Side-chain replacements in a nanobody against 5-formyltetrahydrofolate cyclo-ligase

Our target was 5-formyltetrahydrofolate cyclo-ligase from Lactobacillaceae: MEKKAFRKQQLGRLSQMTPADRQRQNQALQTQLFASPTWQTAQVIAMTISSDIEVATRPLIEQAWAEGKMVVIPKTLPHRQMAFYPYQATDRLERTSFGIPEPVTGEPVAKQQIDLILVPGLGYSRDRHARIGFGGGYYDRYLADYPGKKLTLAYDEMAFEHAEWPVDQYDVLLDELLVAGDEQHDEN

The starting nanobody, numbered sequentially like the target, was: EVQLVESGGGLVQPGGSLRLSCAASGFIISAFLNAWYRQAPGKGRELVAGISTDGRTKYADSVKGRFTISRDNAKNTLYLQMNSLRPEDTAVYYCAATSPRSWLLGKGPDYWGQGTLVTVSS

A model of the two together, with the target as the first chain:
């Protein structure tokens, strides 16, 4: 399936998840993430401020602050660039005309200072950790020379055994993929 | 499958009113930023009105006070109430839906309707 068609279909599918199902899957992902060594050792963590159809990041941000970690959030820049800026509990974000928060002013954090980036997307493959994002290539461009850990949290609806979209040679692969349905149950 | 289907266009005299509807299927319209655009003959497509996921609205200056955008979540439908219509409002009207992430990235809408024609003339 072509990338554009996959994104359209996937956006529709994700928008139809019930609030109860989102809450259940978000909780499962939080349990897995907070128990992981990657989260526990990271001191500077990049995350988005999520929309309703994305994996919820507000509880992750709050947990990072409670653990004394530094949170950085993205701002898009001209020419499909982006940078990450510190976000503290005392900071106030201005709402955009459609209610999407943007970072307050400040200096961007150097890429090499970020220990962990939680990478957003619409779909992920279990086999290669391939990702399909919202388009525009912002994360693929940013992550090309990023030396730290690339991890994503996925609803079951975002996880596929194999990519159902064409994976380009310049698409960045993730280091770790946590899927809600993989929350540990004692199967042994 | 994902669809947006506009209806309610037609011929109306100056000063008249029309209500446009845009029915969504295959996705939940309130999870997206929704907008009405219009395209007059020989012109580019312009934003007329928008409504955010949390219900905040914006209008083009040319339609403020005359047009009202609204959304019925139970019917998965977007509306445009157009009052005090003028010949300059003649255009094909399109509804559109944009995910919040696509909006933040500066992308155009993820979904478009096929349009409904509104003609304002005596």
């Amino acid at each position: 399936m072509e990338k554009k068609a996959f994104r359209k279909q996937q956006l529709g599918r994700l928008s139809q998840m019930t609030p109860a199902d989102r809450q259940r899957q978000n909780q499962a992902l939080q349990t897995q993430l907070f128990a992981s060594p990657t989260w526990q050792t990271a001191q500077v963590i990049a995350m988005t401020i999520s929309s309703d159809i994305e994996v919820a990041t507000r509880p992750l941000i709050e947990q990072a602050w409670a653990e004394g970690k530094m949170v950085v959030i993205p701002k898009t820049l001209p020419h499909r660039q982006m940078a990450f800026y510190p976000y503290q509990a005392t900071d106030r974000l201005e709402r955009t005309s459609f209610g999407i928060p943007e970072p307050v002013t400040g200096e961007p954090v150097a890429k090499q200072q970020i220990d962990l980036i939680l990478v957003p997307g619409l779909g992920y493959s279990r086999d290669r950790h391939a990702r399909i994002g919202f388009g525009g290539g912002y994360y693929d461009r940013y992550l090309a020379d990023y030396p730290g850990k690339k991890l994503t949290l996925a609803y079951d609806e975002m996880a596929f055994e194999h990519a159902e979209w064409p994976v380009d040679q310049y698409d960045v692969l993730l280091d770790e993929l946590l899927v809600a349905g993989d929350e540990q149950h004692d199967e042994n | 499958e994902v669809q947006l289907v506009e209806s309610g266009g037609g011929l109306v005299q100056p000063g008249g009113s029309l209500r446009l509807s845009c029915a969504a299927s295959g996705f939940i319209i309130s999870a997206f930023l929704n907008a009405w655009y219009r395209q007059a003959p020989g012109k580019g497509r312009e934003l007329v009105a928008g409504i955010s996921t949390d219900g905040r609205t914006k209008y083009a200056d040319s339609v403020k006070g005359r047009f009202t955008i609204s959304r019925d979540n139970a019917k998965n439908t977007l509306y445009l109430q157009m009052n005090s219509l003028r010949p300059e409002d003649t255009a094909v009207y399109y509804c559109a839906a944009t995910s919040p992430r696509s909006w933040l990235l500066g992308k155009g809408p993820d979904y478009w309707g096929q349009g409904t024609l509104v003609t304002v003339s005596s």

All structures and binding effects here were computed, not measured.

1. We begin in the binder's CDR1 with F27W. Phe27 rested against Gly12, in a helix of the target. The variant's predicted affinity decreased, so the starting design remained our baseline, the best design so far. No reliable pose emerged, but the larger indole may have fitted poorly where a phenyl ring had lain close to the helix backbone.

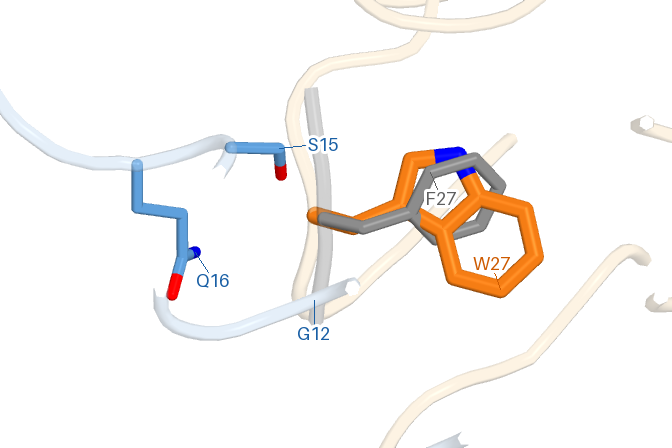
F27W laid onto the baseline pose, with the old side chain gray, the new one orange, and target Gly12, Ser15 and Gln16 blue. Dashes in these pictures mark polar contacts in a single prediction; the text follows the consensus of the predictions, so the two can differ.

2. K107L replaced a CDR3 lysine that lay against Phe134 and Gly135 in a target loop. The modelled interface bound worse, and the baseline stood. The variant could not be placed with confidence, so contacts could not tell us why removing this positive charge hurt in the starting design.

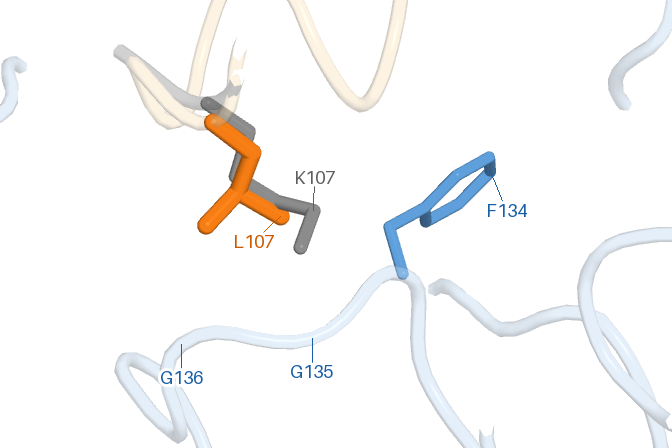
K107L laid onto the baseline pose, beside target Phe134, Gly135 and Gly136.

3. S102R changed a CDR3 serine that only grazed the target's Phe134. Incorporating it was predicted to reduce affinity, and the serine stayed. The resulting pose was uncertain; perhaps a long, charged side chain was hard to accommodate beside that aromatic ring.

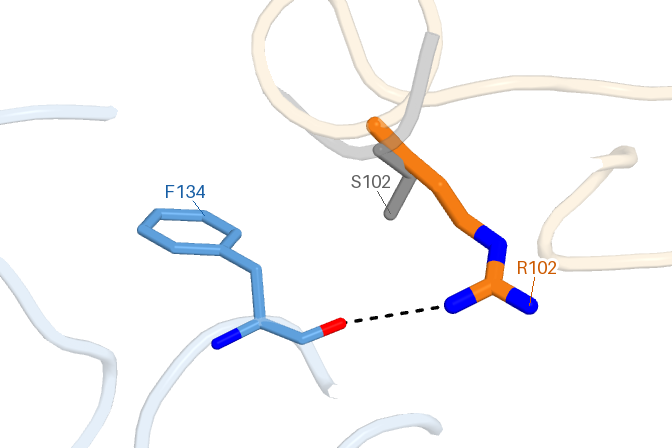
S102R beside target Phe134.

4. G26E put a glutamate in CDR1, where Gly26 had brushed the target's Gly12 and Gln16. The prediction was a binder likely looser than the baseline, so we kept glycine. With no dependable pose, we can only suppose that the loop needed glycine's flexibility or small size.

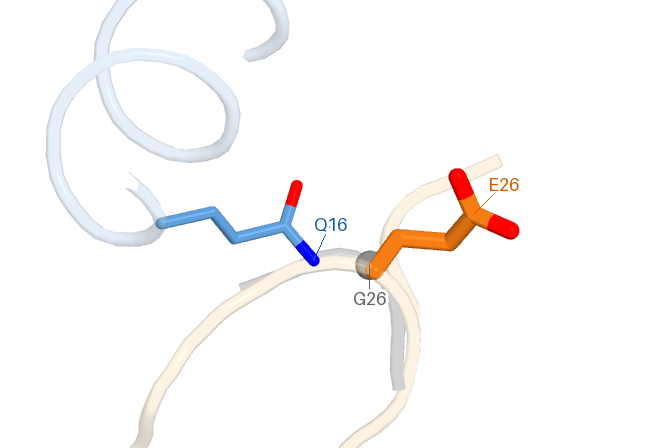
G26E laid onto the baseline pose, near target Gln16.

5. S99D altered a CDR3 serine in light contact with the target's Leu11, Ile53 and Phe134. All told, the variant was predicted to bind more weakly, and it was set aside. Its placement was unresolved, but those neighbours are hydrophobic, and a carboxylate among them would probably shed water with little compensation.

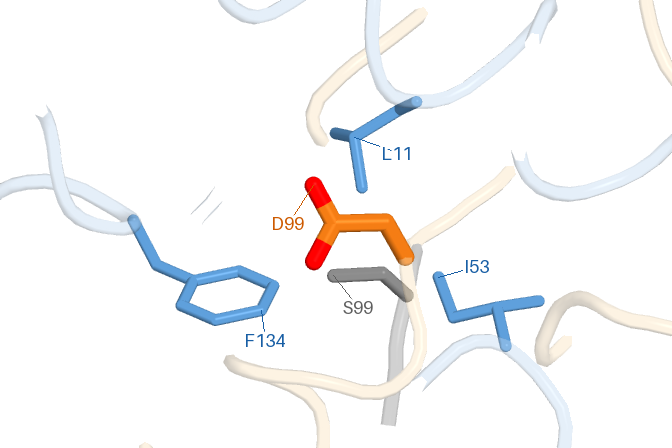
S99D laid onto the baseline pose, among target Leu11, Ile53 and Phe134.

6. L105D replaced a CDR3 leucine that leaned on the target's Tyr138 and hydrogen-bonded to it through the binder backbone. Predicted affinity increased greatly, and this variant became the baseline. Asp105 still lay against Tyr138, although the hydrogen bond was absent from this model. The contacts did not explain so large a gain. Aspartate may have suited a partly exposed position or steadied the loop's shape.

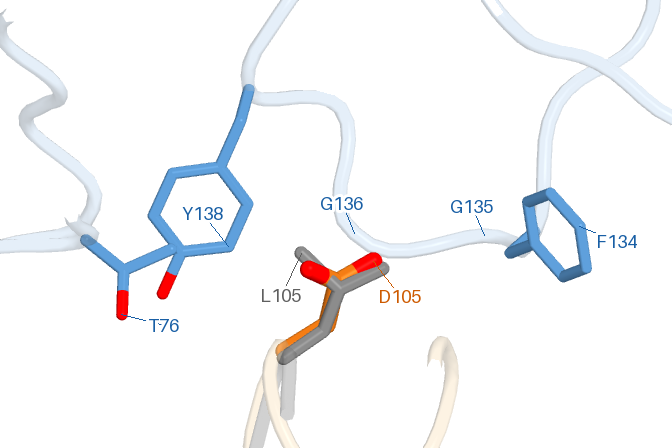
L105D with target Tyr138, Thr76 and Phe134 through Gly136.

7. L33P changed a CDR1 leucine that, in the new baseline, nestled against the target's Phe98 and Ile100. The computed interface bound far worse, and Leu33 was retained. No trustworthy pose was found. Proline restricts the backbone and lacks an amide hydrogen, so it plausibly distorted the local fold while also giving up leucine's hydrophobic reach.

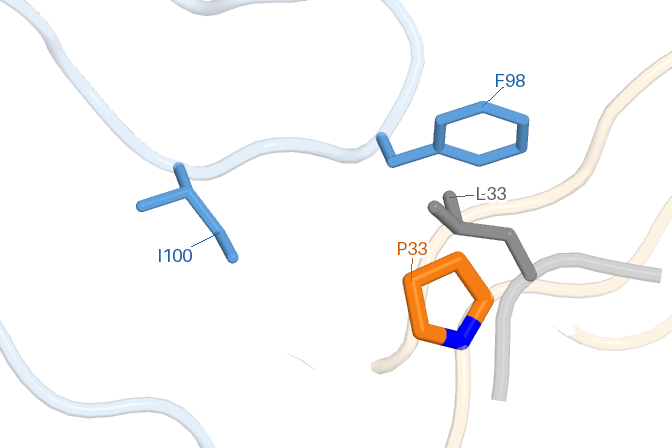
L33P beside target Phe98 and Ile100.

8. L33Y exchanged that same leucine, the neighbour of target Phe98 and Ile100, for an aromatic residue. Incorporating it reduced the expected affinity, leaving the baseline unchanged. Tyr33 kept in touch with Phe98 but lost Ile100. A branched aliphatic side chain apparently matched this patch better than a flat ring with a polar tip.

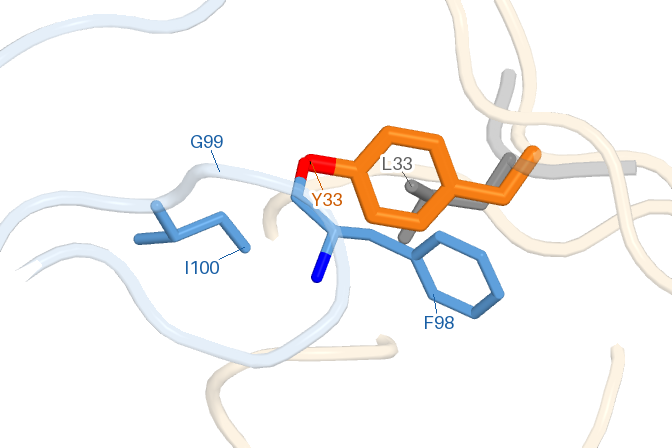
L33Y with target Phe98, Gly99 and Ile100.

9. Y111W replaced a CDR3 tyrosine that lay along the target's Lys8 and hydrogen-bonded to the backbone of Lys8 and Gly12. The binder was computed to be looser than the baseline, so tyrosine stayed. Trp111 touched Lys8, Leu11 and Gly12 without those hydrogen bonds. Elsewhere, binder Ser99 gained contact with target Leu11, while binder Ala31 and Phe32 lost target Ile53. The added packing probably could not repay the loss of the tyrosine hydroxyl and those CDR1 contacts.

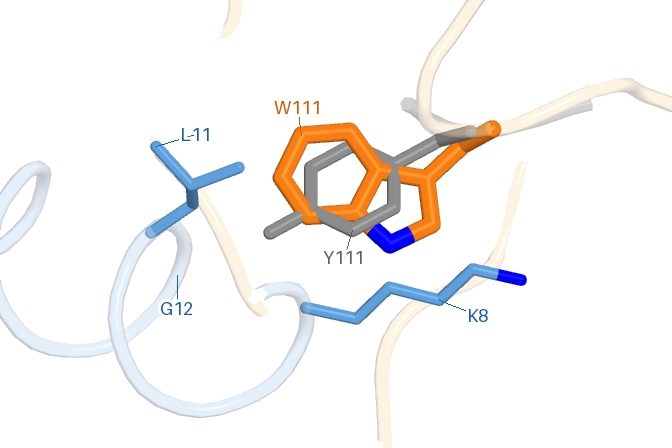
Y111W against target Lys8, Leu11 and Gly12.

10. R101F changed a CDR3 arginine that formed a salt bridge with the target's Glu54, hydrogen-bonded to the backbone of Ile49, and pressed against Thr48 and Phe134. All told, the variant was modelled as binding much more weakly, and it was dropped. It gave no convincing pose. Phenylalanine offers neither a charge nor a side-chain hydrogen-bond donor, which likely left this polar site unsatisfied.

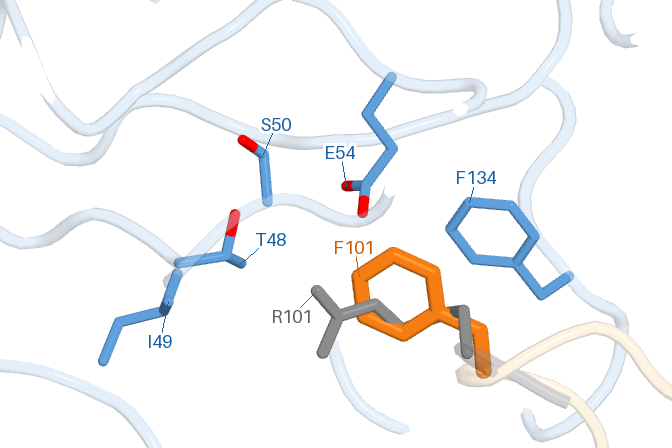
R101F among target Thr48, Ile49, Ser50, Glu54 and Phe134.

11. K107L was now made in the baseline carrying Asp105, where Lys107 hydrogen-bonded to the backbone of target Phe134 and touched Gly135. Predicted affinity increased, and the baseline now held both L105D and K107L. Leu107 spread across the target's Phe134, Gly135 and Gly136, a ring and flat stretch of backbone that could suit a nonpolar side chain. Recall that the same replacement lost ground in variant 2, which differed only in having leucine at binder position 105. Its value therefore depended on that neighbour, perhaps because Asp105 changed how the loop sat or kept it from becoming too hydrophobic.

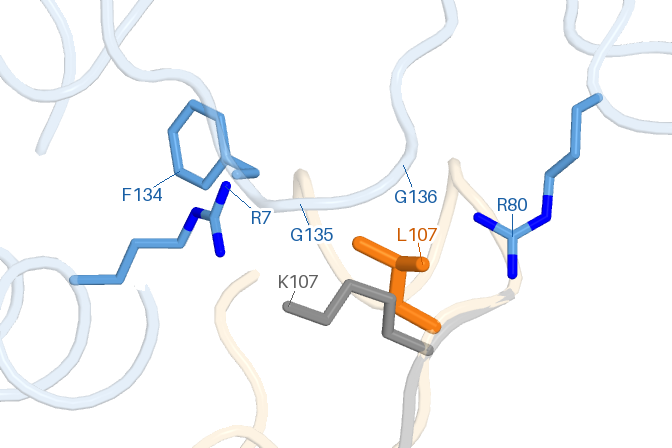
K107L with target Arg7, Arg80 and Phe134 through Gly136.

12. R101E reversed the charge of binder Arg101, which still paired with target Glu54, bonded to the Ile49 backbone and touched Thr48 and Phe134. The interface was predicted to bind far worse, and arginine remained. The pose was unreliable, but glutamate would be expected to repel Glu54. Together with R101F, this suggested that the site needed arginine's positive charge and hydrogen-bond donors.

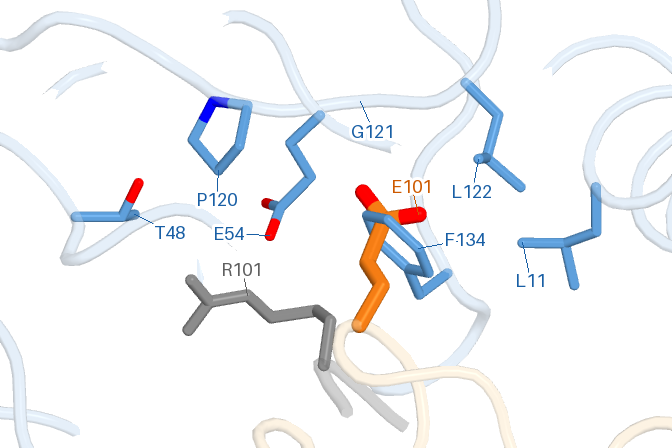
R101E laid onto the baseline pose, with target residues including Thr48, Glu54 and Phe134.

13. K58L took us to CDR2, where Lys58 sat against the target's loop residues Ser97 and Phe98. Incorporating it left predicted affinity about the same, and it was not carried forward. Leu58 touched the same residues, so the lysine had probably contributed through its hydrocarbon stem more than its charge.

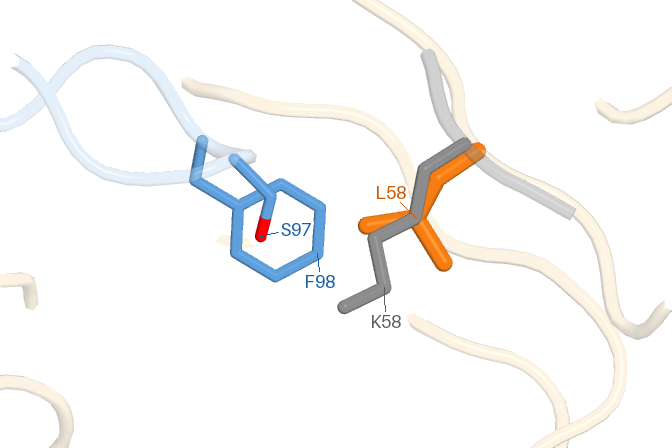
K58L beside target Ser97 and Phe98.

14. I28T replaced a CDR1 isoleucine that contacted Ser15 and Gln16 on the target helix, with its own backbone hydrogen-bonded to Ser15. The prediction was a binder likely on par with the baseline, which kept Ile28. Thr28 preserved that bond and added one to the Ser15 backbone, but lost contact with Gln16. The polar gain and the packing loss may have roughly cancelled.

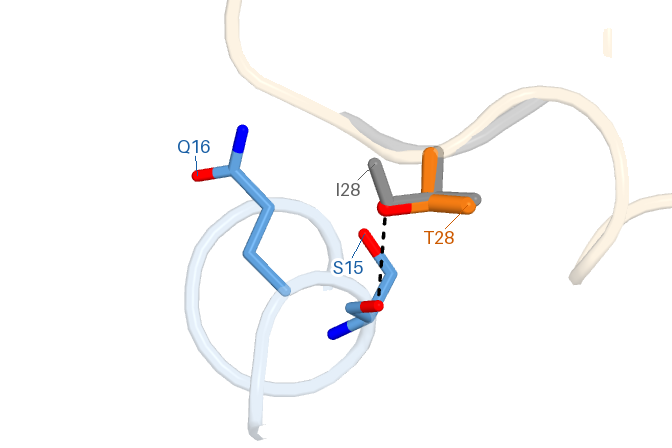
I28T beside target Ser15 and Gln16.

15. P100V changed a CDR3 proline that, in this baseline, rested on the target's Ser51. All told, the variant was predicted to bind more strongly, and it became the baseline. Val100 kept Ser51 and also reached the target's Ile100, although binder Ala31 and Phe32 lost contact with target Ile53. Valine's branched hydrophobic side chain, or a less constrained backbone, may have outweighed that loss.

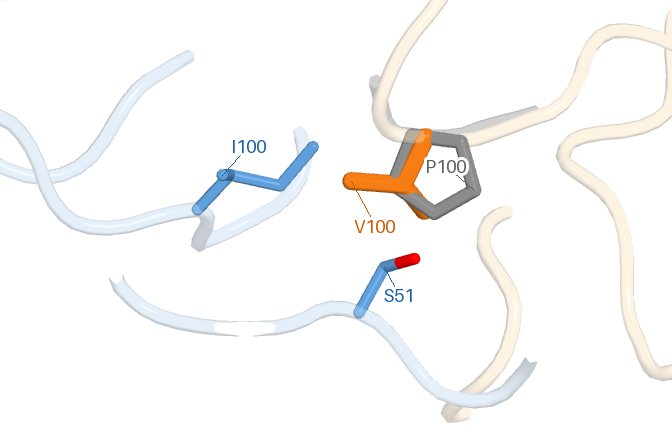
P100V with target Ser51 and Ile100.

The best design overall thus carried L105D, K107L and P100V. It was predicted to bind far better than the start, and its interface was modelled with confidence. Its sequence was: EVQLVESGGGLVQPGGSLRLSCAASGFIISAFLNAWYRQAPGKGRELVAGISTDGRTKYADSVKGRFTISRDNAKNTLYLQMNSLRPEDTAVYYCAATSVRSWLDGLGPDYWGQGTLVTVSS

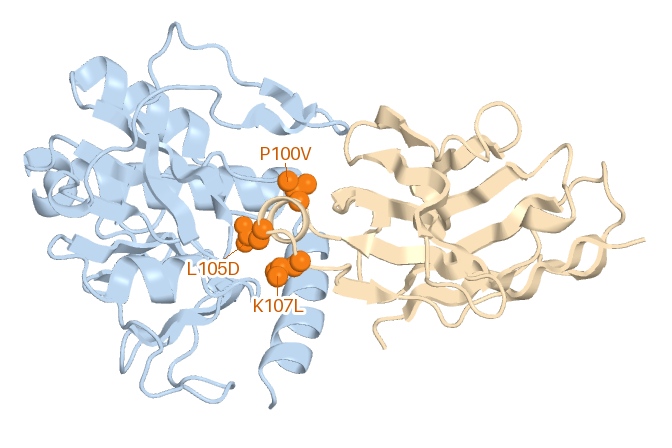
The whole final complex, with the target pale blue, the binder pale orange, and the side chains changed by L105D, K107L and P100V as orange spheres.

So what did this target want from a binder? In CDR3, the predictions favored arginine at 101, meeting target Glu54 and the Ile49 backbone, and tyrosine at 111, hydrogen-bonding to the target helix. They favored aspartate at 105 beside target Tyr138, where the backbone hydrogen bond reappeared in the final model. With that aspartate present, they preferred leucine at 107 across target Phe134 to Gly136, and valine at 100 against target Ser51 and Ile100. In CDR1, they favored leucine at 33 against target Phe98, phenylalanine at 27 against target Gly12, and glycine at 26. Binder positions 28 and 58 tolerated the alternatives tried.

The predictions argued against enlarging the binder's aromatics at 27 and 111, putting proline or tyrosine at 33, and giving up the positive charge at 101. They also disfavored the charged replacements tried at the small, lightly touching residues 26, 99 and 102, and leucine at 107 while 105 was still leucine.